Side-chain swaps in a minibinder against a YggU-like protein

The target is a YggU-like protein from Plenodomus: MSFTAKLTPAIRSVRGSWHLHCHVKPGVDSSRNGISAVTEDAVKVCVAAQAKGGEANDAVLHVIRCALKARRDDVTIVRGLQSRVKIVAVSSLELGDIPTNSGVQRVKRSLLSASCTY

The starting minibinder is: EMEIAGKDMSEEQARLFIRQGPEMIEKLFKKYGEDALFIDMEMHYEKNGKPVTRKGELFISREMFEKVLQ

In silico complex, binder last:
């Protein structure tokens, strides 16, 4: 019997939707609000909201919706509601791609475009 | 807290996974620097002389990770 483990990839297609594995840093200055990086295993998101109740969750959803030009109903947190490490599911993207490796790169590029402000 | 996704792996199999390789998971905690992980797991074993692979996605907090190892 053998075991392997690795961090899940930052962007993964799941049954016609996209799962984003987000690392959330709450309580940052409002000028830092947004996507700070996209690595192989994390979409790093900074939010000014504090990590209490649903405030950080709502801020993360807003950041992702804006970055991907997604509708409010198309973006949800599917895991990690009480954690800084979350899976955010995105359905019905205007990118029009089926979930593939090329679709992953297009999603990554859209997220990075939203993070390139300074 | 601990949540398992994927059709191939039960909570008991995930606990076995964690107990068989805690150093591997601790390394991931150190790399991430967070209080929780999302992990792609694979278990490889034999059943009736044939190789079997079980795959799952694990969400686990550091607190639950430590509890599984007690």
């Amino acid at each position: 019997m053998s075991f392997t483990a690795k961090l899940t990839p930052a962007i993964r297609s799941v049954r016609g939707s996209w799962h984003l594995h987000c690392h959330v840093k709450p309580g940052v200055d409002s000028s830092r609000n947004g996507i700070s990086a996209v690595t192989e295993d994390a979409v790093k998101v900074c939010v000014a909201a504090q990590a209490k109740g649903g405030e950080a969750n709502d801020a993360v959803l807003h950041v992702i919706r804006c970055a991907l030009k997604a509708r409010r109903d198309d973006v949800t947190i599917v895991r990690g509601l009480q954690s800084r490490v979350k899976i955010v599911a995105v359905s019905s993207l205007e990118l029009g791609d089926i979930p593939t490796n090329s679709g992953v790169q297009r999603v990554k590029r859209s997220l990075l475009s939203a993070s390139c402000t300074y | 807290e601990m949540e398992i996704a994927g059709k191939d792996m039960s909570e008991e199999q995930a606990r076995l996974f964690i107990r068989q390789g805690p150093e591997m998971i601790e390394k991931l905690f150190k790399k991430y620097g967070e209080d929780a992980l999302f992990i792609d797991m694979e278990m490889h074993y034999e059943k009736n002389g044939k190789p079997v692979t079980r795959k799952g996605e694990l969400f686990i907090s550091r607190e639950m990770f430590e509890k599984v190892l007690q």

Every structure and change in binding described here is a computer prediction, and none has been measured.

Problem: True or false: the M24Q design would outperform the starting binder.

Solution: False, the two are predicted to tie. In the binder's second helix, M24 rests against target F3, T4 and A5. Glutamine still touches T4 and hydrogen-bonds to the backbone of F3 and A5, apparently an even trade of packing for polar bonds. The starting binder remains the current lead.

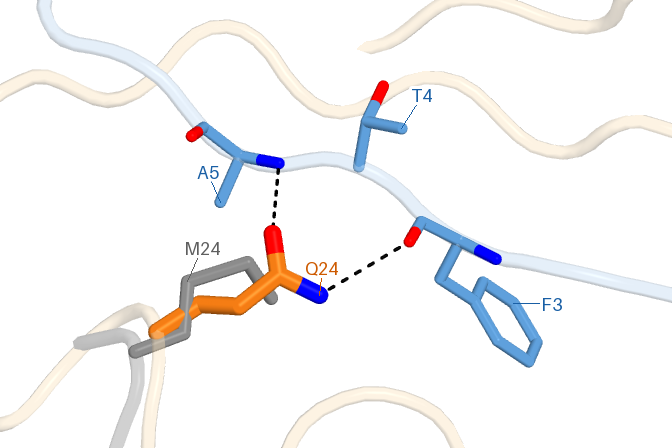
M24Q beside target F3, T4 and A5, with the old side chain gray, the new one orange and target residues blue. The close-ups each come from a single predicted structure, whose polar contacts are dashed; some don't hold up in repeat predictions, and the text doesn't count them.

Problem: What happens to binding when the binder carries L28F?

Solution: Predicted binding improves. Both side chains reach from the second helix to target A5, K6 and L7, but the larger ring may cover that patch more fully. Other contacts also shift, some lost and some gained, including a new hydrogen bond from binder H44 to target T4. L28F joins the current lead.

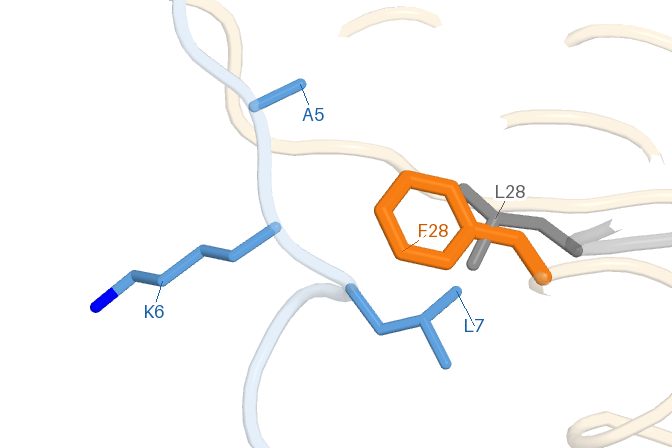
L28F with target A5, K6 and L7.

Problem: Is binding impaired by E3W?

Solution: No, it is predicted to be preserved. E3, in the binder's first strand, forms a salt bridge with target R79. Tryptophan lies against that arginine instead, and an aromatic ring beside a positive charge may compensate for the lost pairing. The swap is not kept.

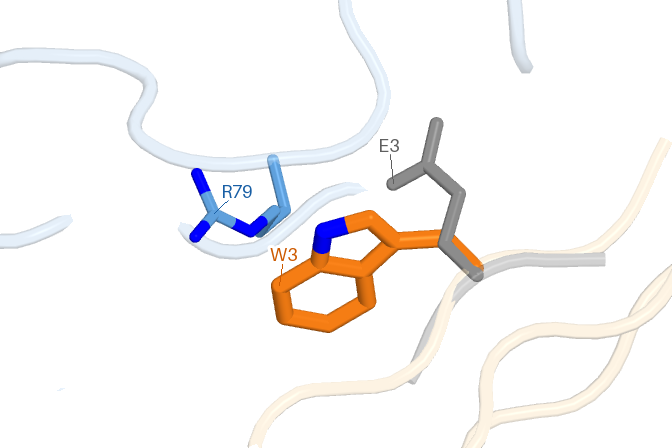
E3W with target R79.

Problem: True or false: L37I would bind the target better than the current lead.

Solution: False, the prediction is a tie. Leucine and isoleucine alike only graze target L7 from the binder's second strand, which is probably why moving the side chain's branch point changes little. L37 stays.

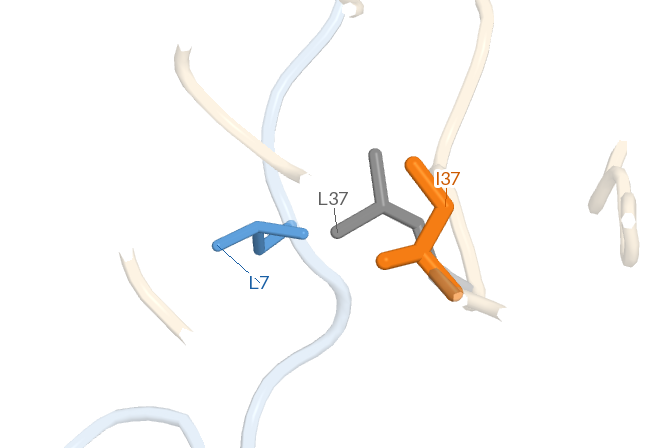
L37I with target L7.

Problem: How does binding respond to E3F?

Solution: It is expected to stay level. The salt bridge to target R79 disappears, and phenylalanine finds no lasting contact to replace it. Together with E3W, this suggests that the bridge contributes little. The current lead keeps E3.

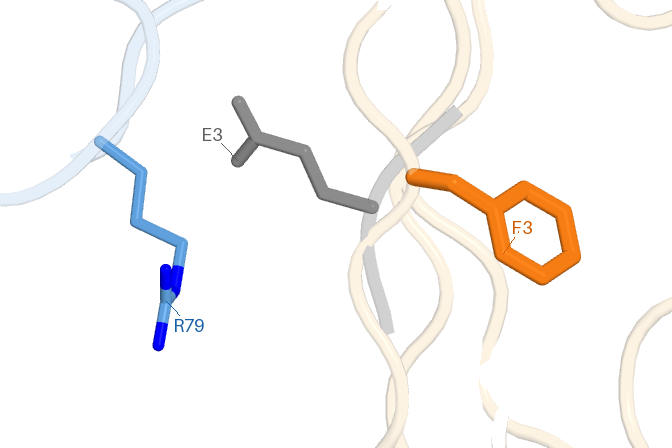
E3F with target R79.

Problem: Does F28D impair binding?

Solution: Yes, predicted binding is far worse. The binder's ring covers target A5, K6 and L7, whereas the aspartate design has no reliable modelled placement, so its contacts are unknown. A short, charged side chain probably pays heavily for shedding water at this largely nonpolar patch. F28 stays.

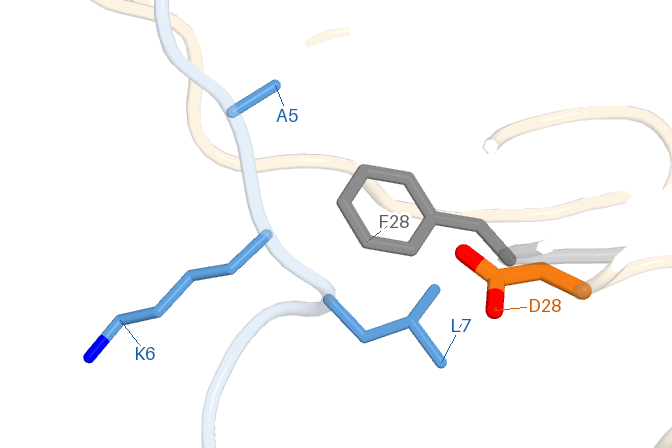
F28D with target A5, K6 and L7.

Problem: True or false: the M43D design would beat the current lead.

Solution: False, it is predicted to underperform. From the binder's second strand, M43 lies against target M1 and F3, while aspartate reaches only F3. Binder H44 also loses its hydrogen bond to target T4, though other contacts appear. Aspartate may be too short and polar for this spot, and the swap is dropped.

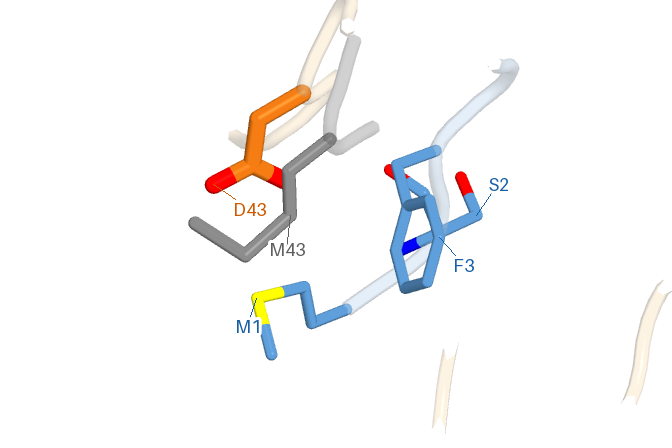
M43D with target M1, S2 and F3.

Problem: What happens to binding with F17V?

Solution: Modelled binding deteriorates. F17, in the binder's first helix, touches target F3 and A5, and valine keeps only F3. Binder L16 and M43 lose touch with target F3 as well, suggesting that the large ring supports a whole nonpolar cluster. F17 is retained.

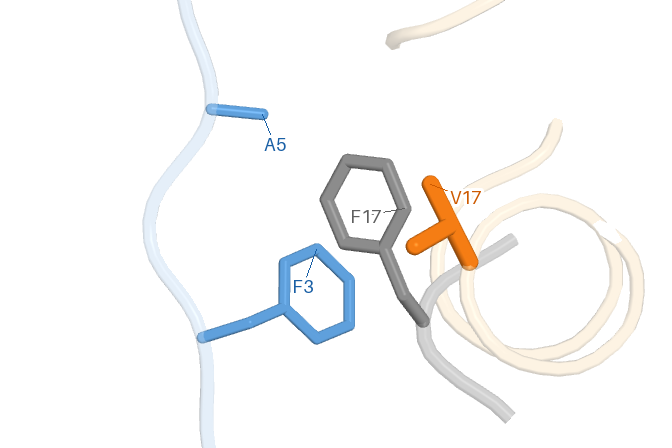
F17V with target F3 and A5.

Problem: Is binding weakened by M43K?

Solution: No, it holds in the prediction. Like methionine, lysine contacts target M1 and F3. Its long hydrocarbon stem can plausibly stand in for methionine where aspartate cannot, so reach may matter more here than neutrality. With no clear gain, M43 stays.

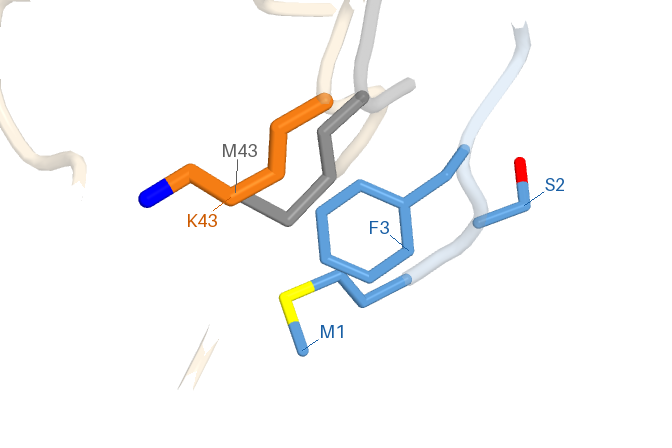
M43K with target M1, S2 and F3.

Problem: True or false: Y45F would outperform the current lead.

Solution: False, their computed binding is about equal. Either ring, on the binder's second strand, sits against target M1, so tyrosine's hydroxyl seems dispensable. The swap is not carried forward.

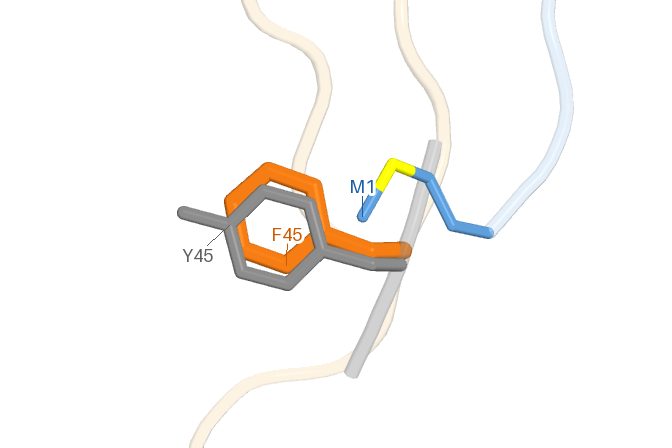
Y45F with target M1.

Problem: What becomes of binding when the binder carries F59Q?

Solution: It is predicted to weaken. In the current lead, this third-strand ring only brushes target R79, S83 and V85, and the glutamine design cannot be placed with confidence. Such light contacts do not explain the loss, although the ring might help support the binder's own fold. F59 stays.

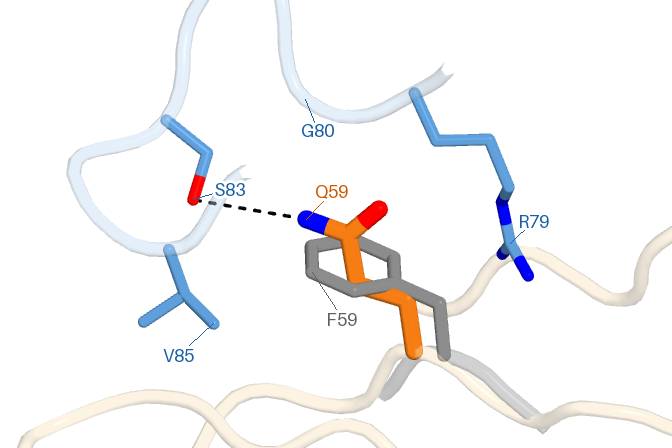
F59Q with target R79, G80, S83 and V85.

Problem: Is binding impaired by M24L?

Solution: No, modelled binding is preserved. In the current lead, M24 leans only on target A5, and leucine hardly reaches it. Since glutamine also ties in the starting binder, this position appears tolerant. M24 remains.

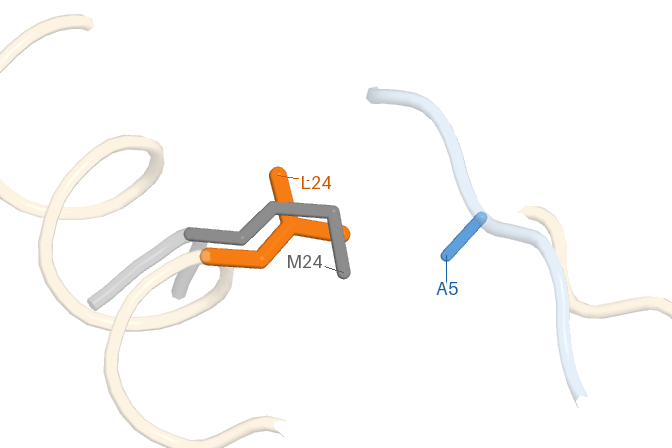
M24L with target A5.

Problem: True or false: the H44D design would bind better than the current lead.

Solution: False, it is predicted to bind worse. H44, on the binder's second strand, pairs its backbone with that of target S2, lies against target F3 and hydrogen-bonds to target T4. Aspartate keeps only the backbone pairing. The strands therefore stay linked at this point, and the loss probably comes from the contacts that histidine adds on top. The current lead keeps H44.

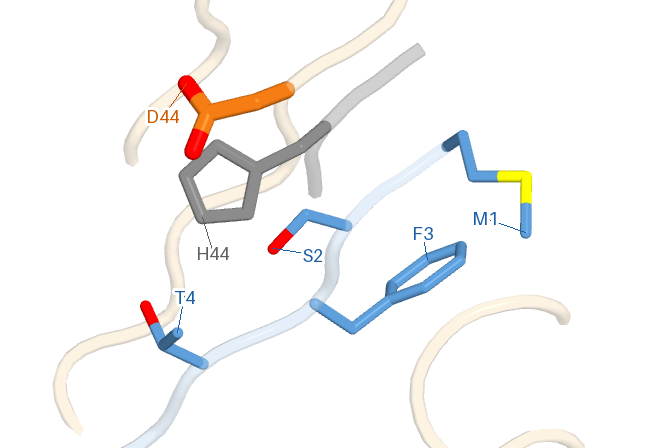
H44D with target M1, S2, F3 and T4.

Problem: What happens to binding when the binder carries Y32Q?

Solution: It is predicted to improve. Y32, in the binder's second helix, rests against target L7, H23, D41 and V85. Glutamine stays against L7 and H23 and makes hydrogen bonds to H23 and D41. An amide can both donate and accept such bonds, which likely suits this partly polar patch better than a bulky ring. The current lead becomes L28F+Y32Q.

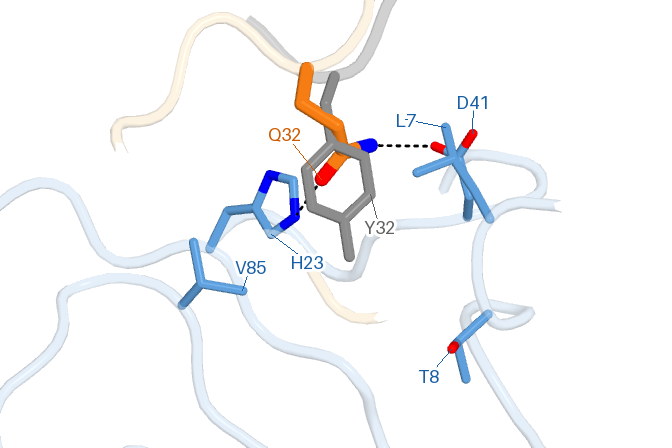
Y32Q with target L7, T8, H23, D41 and V85.

Problem: Is binding impaired by E57N?

Solution: Not at all; predicted binding is greatly enhanced. E57, on the binder's third strand, forms a salt bridge with target R12. Asparagine gives that up and instead hydrogen-bonds to target T8 and R79, with a further backbone hydrogen bond to R79. The shorter, neutral amide seems to fit this polar site well, and several well-placed bonds may be worth more than the charge pair. Target R12 also still has a partner in binder D40. The current lead becomes L28F+Y32Q+E57N.

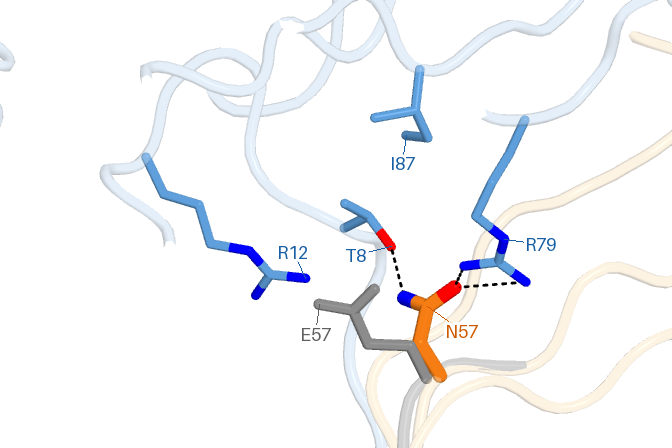
E57N with target T8, R12, R79 and I87.

Problem: True or false: the M41E design would outperform the current lead.

Solution: False, it is predicted to fall far behind. Both methionine and glutamate touch target F3 from the binder's second strand, but with glutamate, binder L16 loses its contact with that ring and binder H44 loses its hydrogen bond to target T4. These changes alone seem modest for so large a drop. A likely further cost is placing a negative charge in the nonpolar cluster around target F3. M41 stays.

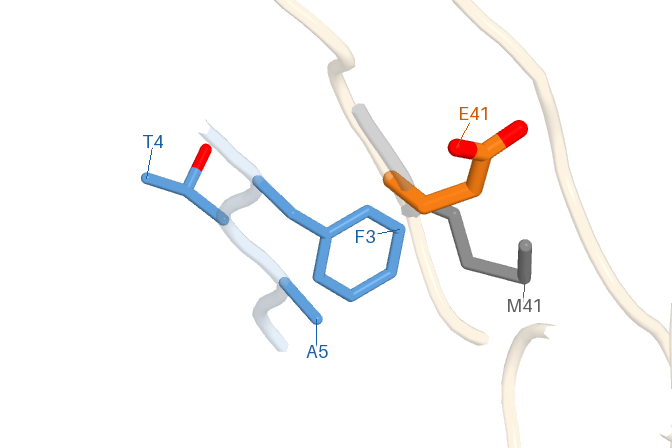
M41E with target F3, T4 and A5.

Problem: How does binding respond to L58M?

Solution: It is expected to stay level. On the binder's third strand, leucine and methionine each make only glancing contact with target R79. The neighboring binder residue N57 loses its backbone hydrogen bond to that arginine, with no evident penalty, so that bond by itself probably does not account for the gain from E57N. The swap is not kept.

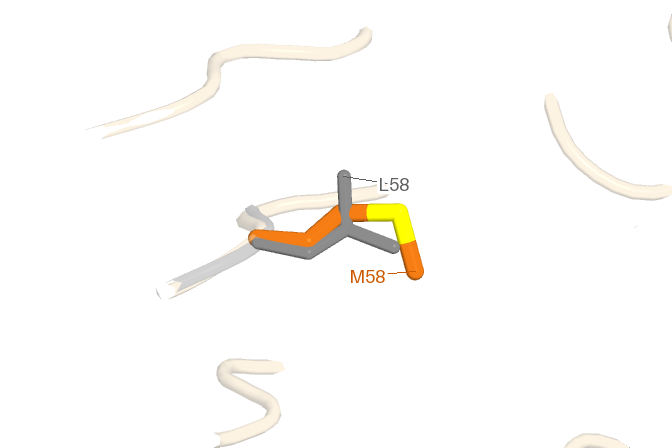
L58M, with no target residue close enough to be drawn.

The best design overall is L28F+Y32Q+E57N. It is predicted to bind far better than the starting binder, and its interface is modelled with confidence.

Its sequence is: EMEIAGKDMSEEQARLFIRQGPEMIEKFFKKQGEDALFIDMEMHYEKNGKPVTRKGNLFISREMFEKVLQ

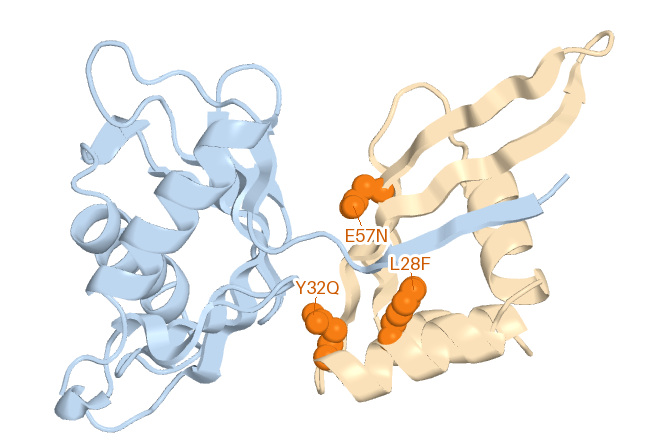
The whole final complex, with the target pale blue, the binder pale orange and the side chains of L28F+Y32Q+E57N as orange spheres.

The predictions favor a binder that lays a strand alongside the start of the target chain. Binder F38, D40, E42 and H44 make backbone hydrogen bonds with target T8, K6, T4 and S2, respectively. F38 also rests against target H21, R79, V85, K86 and I87, and D40 forms a salt bridge with target R12. Of these strand-pairing positions, only 44 is varied here, and histidine does better there than aspartate.

Around that strand, the predictions favor large nonpolar side chains over target M1, F3, A5 and L7. On the binder, that means phenylalanine at 17 and 28, methionine at 41, and a long side chain such as methionine or lysine at 43. At the more polar patches they favor neutral amides: glutamine at binder position 32 for target H23 and D41, and asparagine at 57 for target T8 and R79. Binder positions 3, 24, 37, 45 and 58 accept the swaps tried with little predicted change.

What the predictions disfavor most is an acidic side chain at binder position 28 or 41. They also argue against aspartate at 43 or 44, shrinking F17 to valine, and replacing the ring at 59 with glutamine.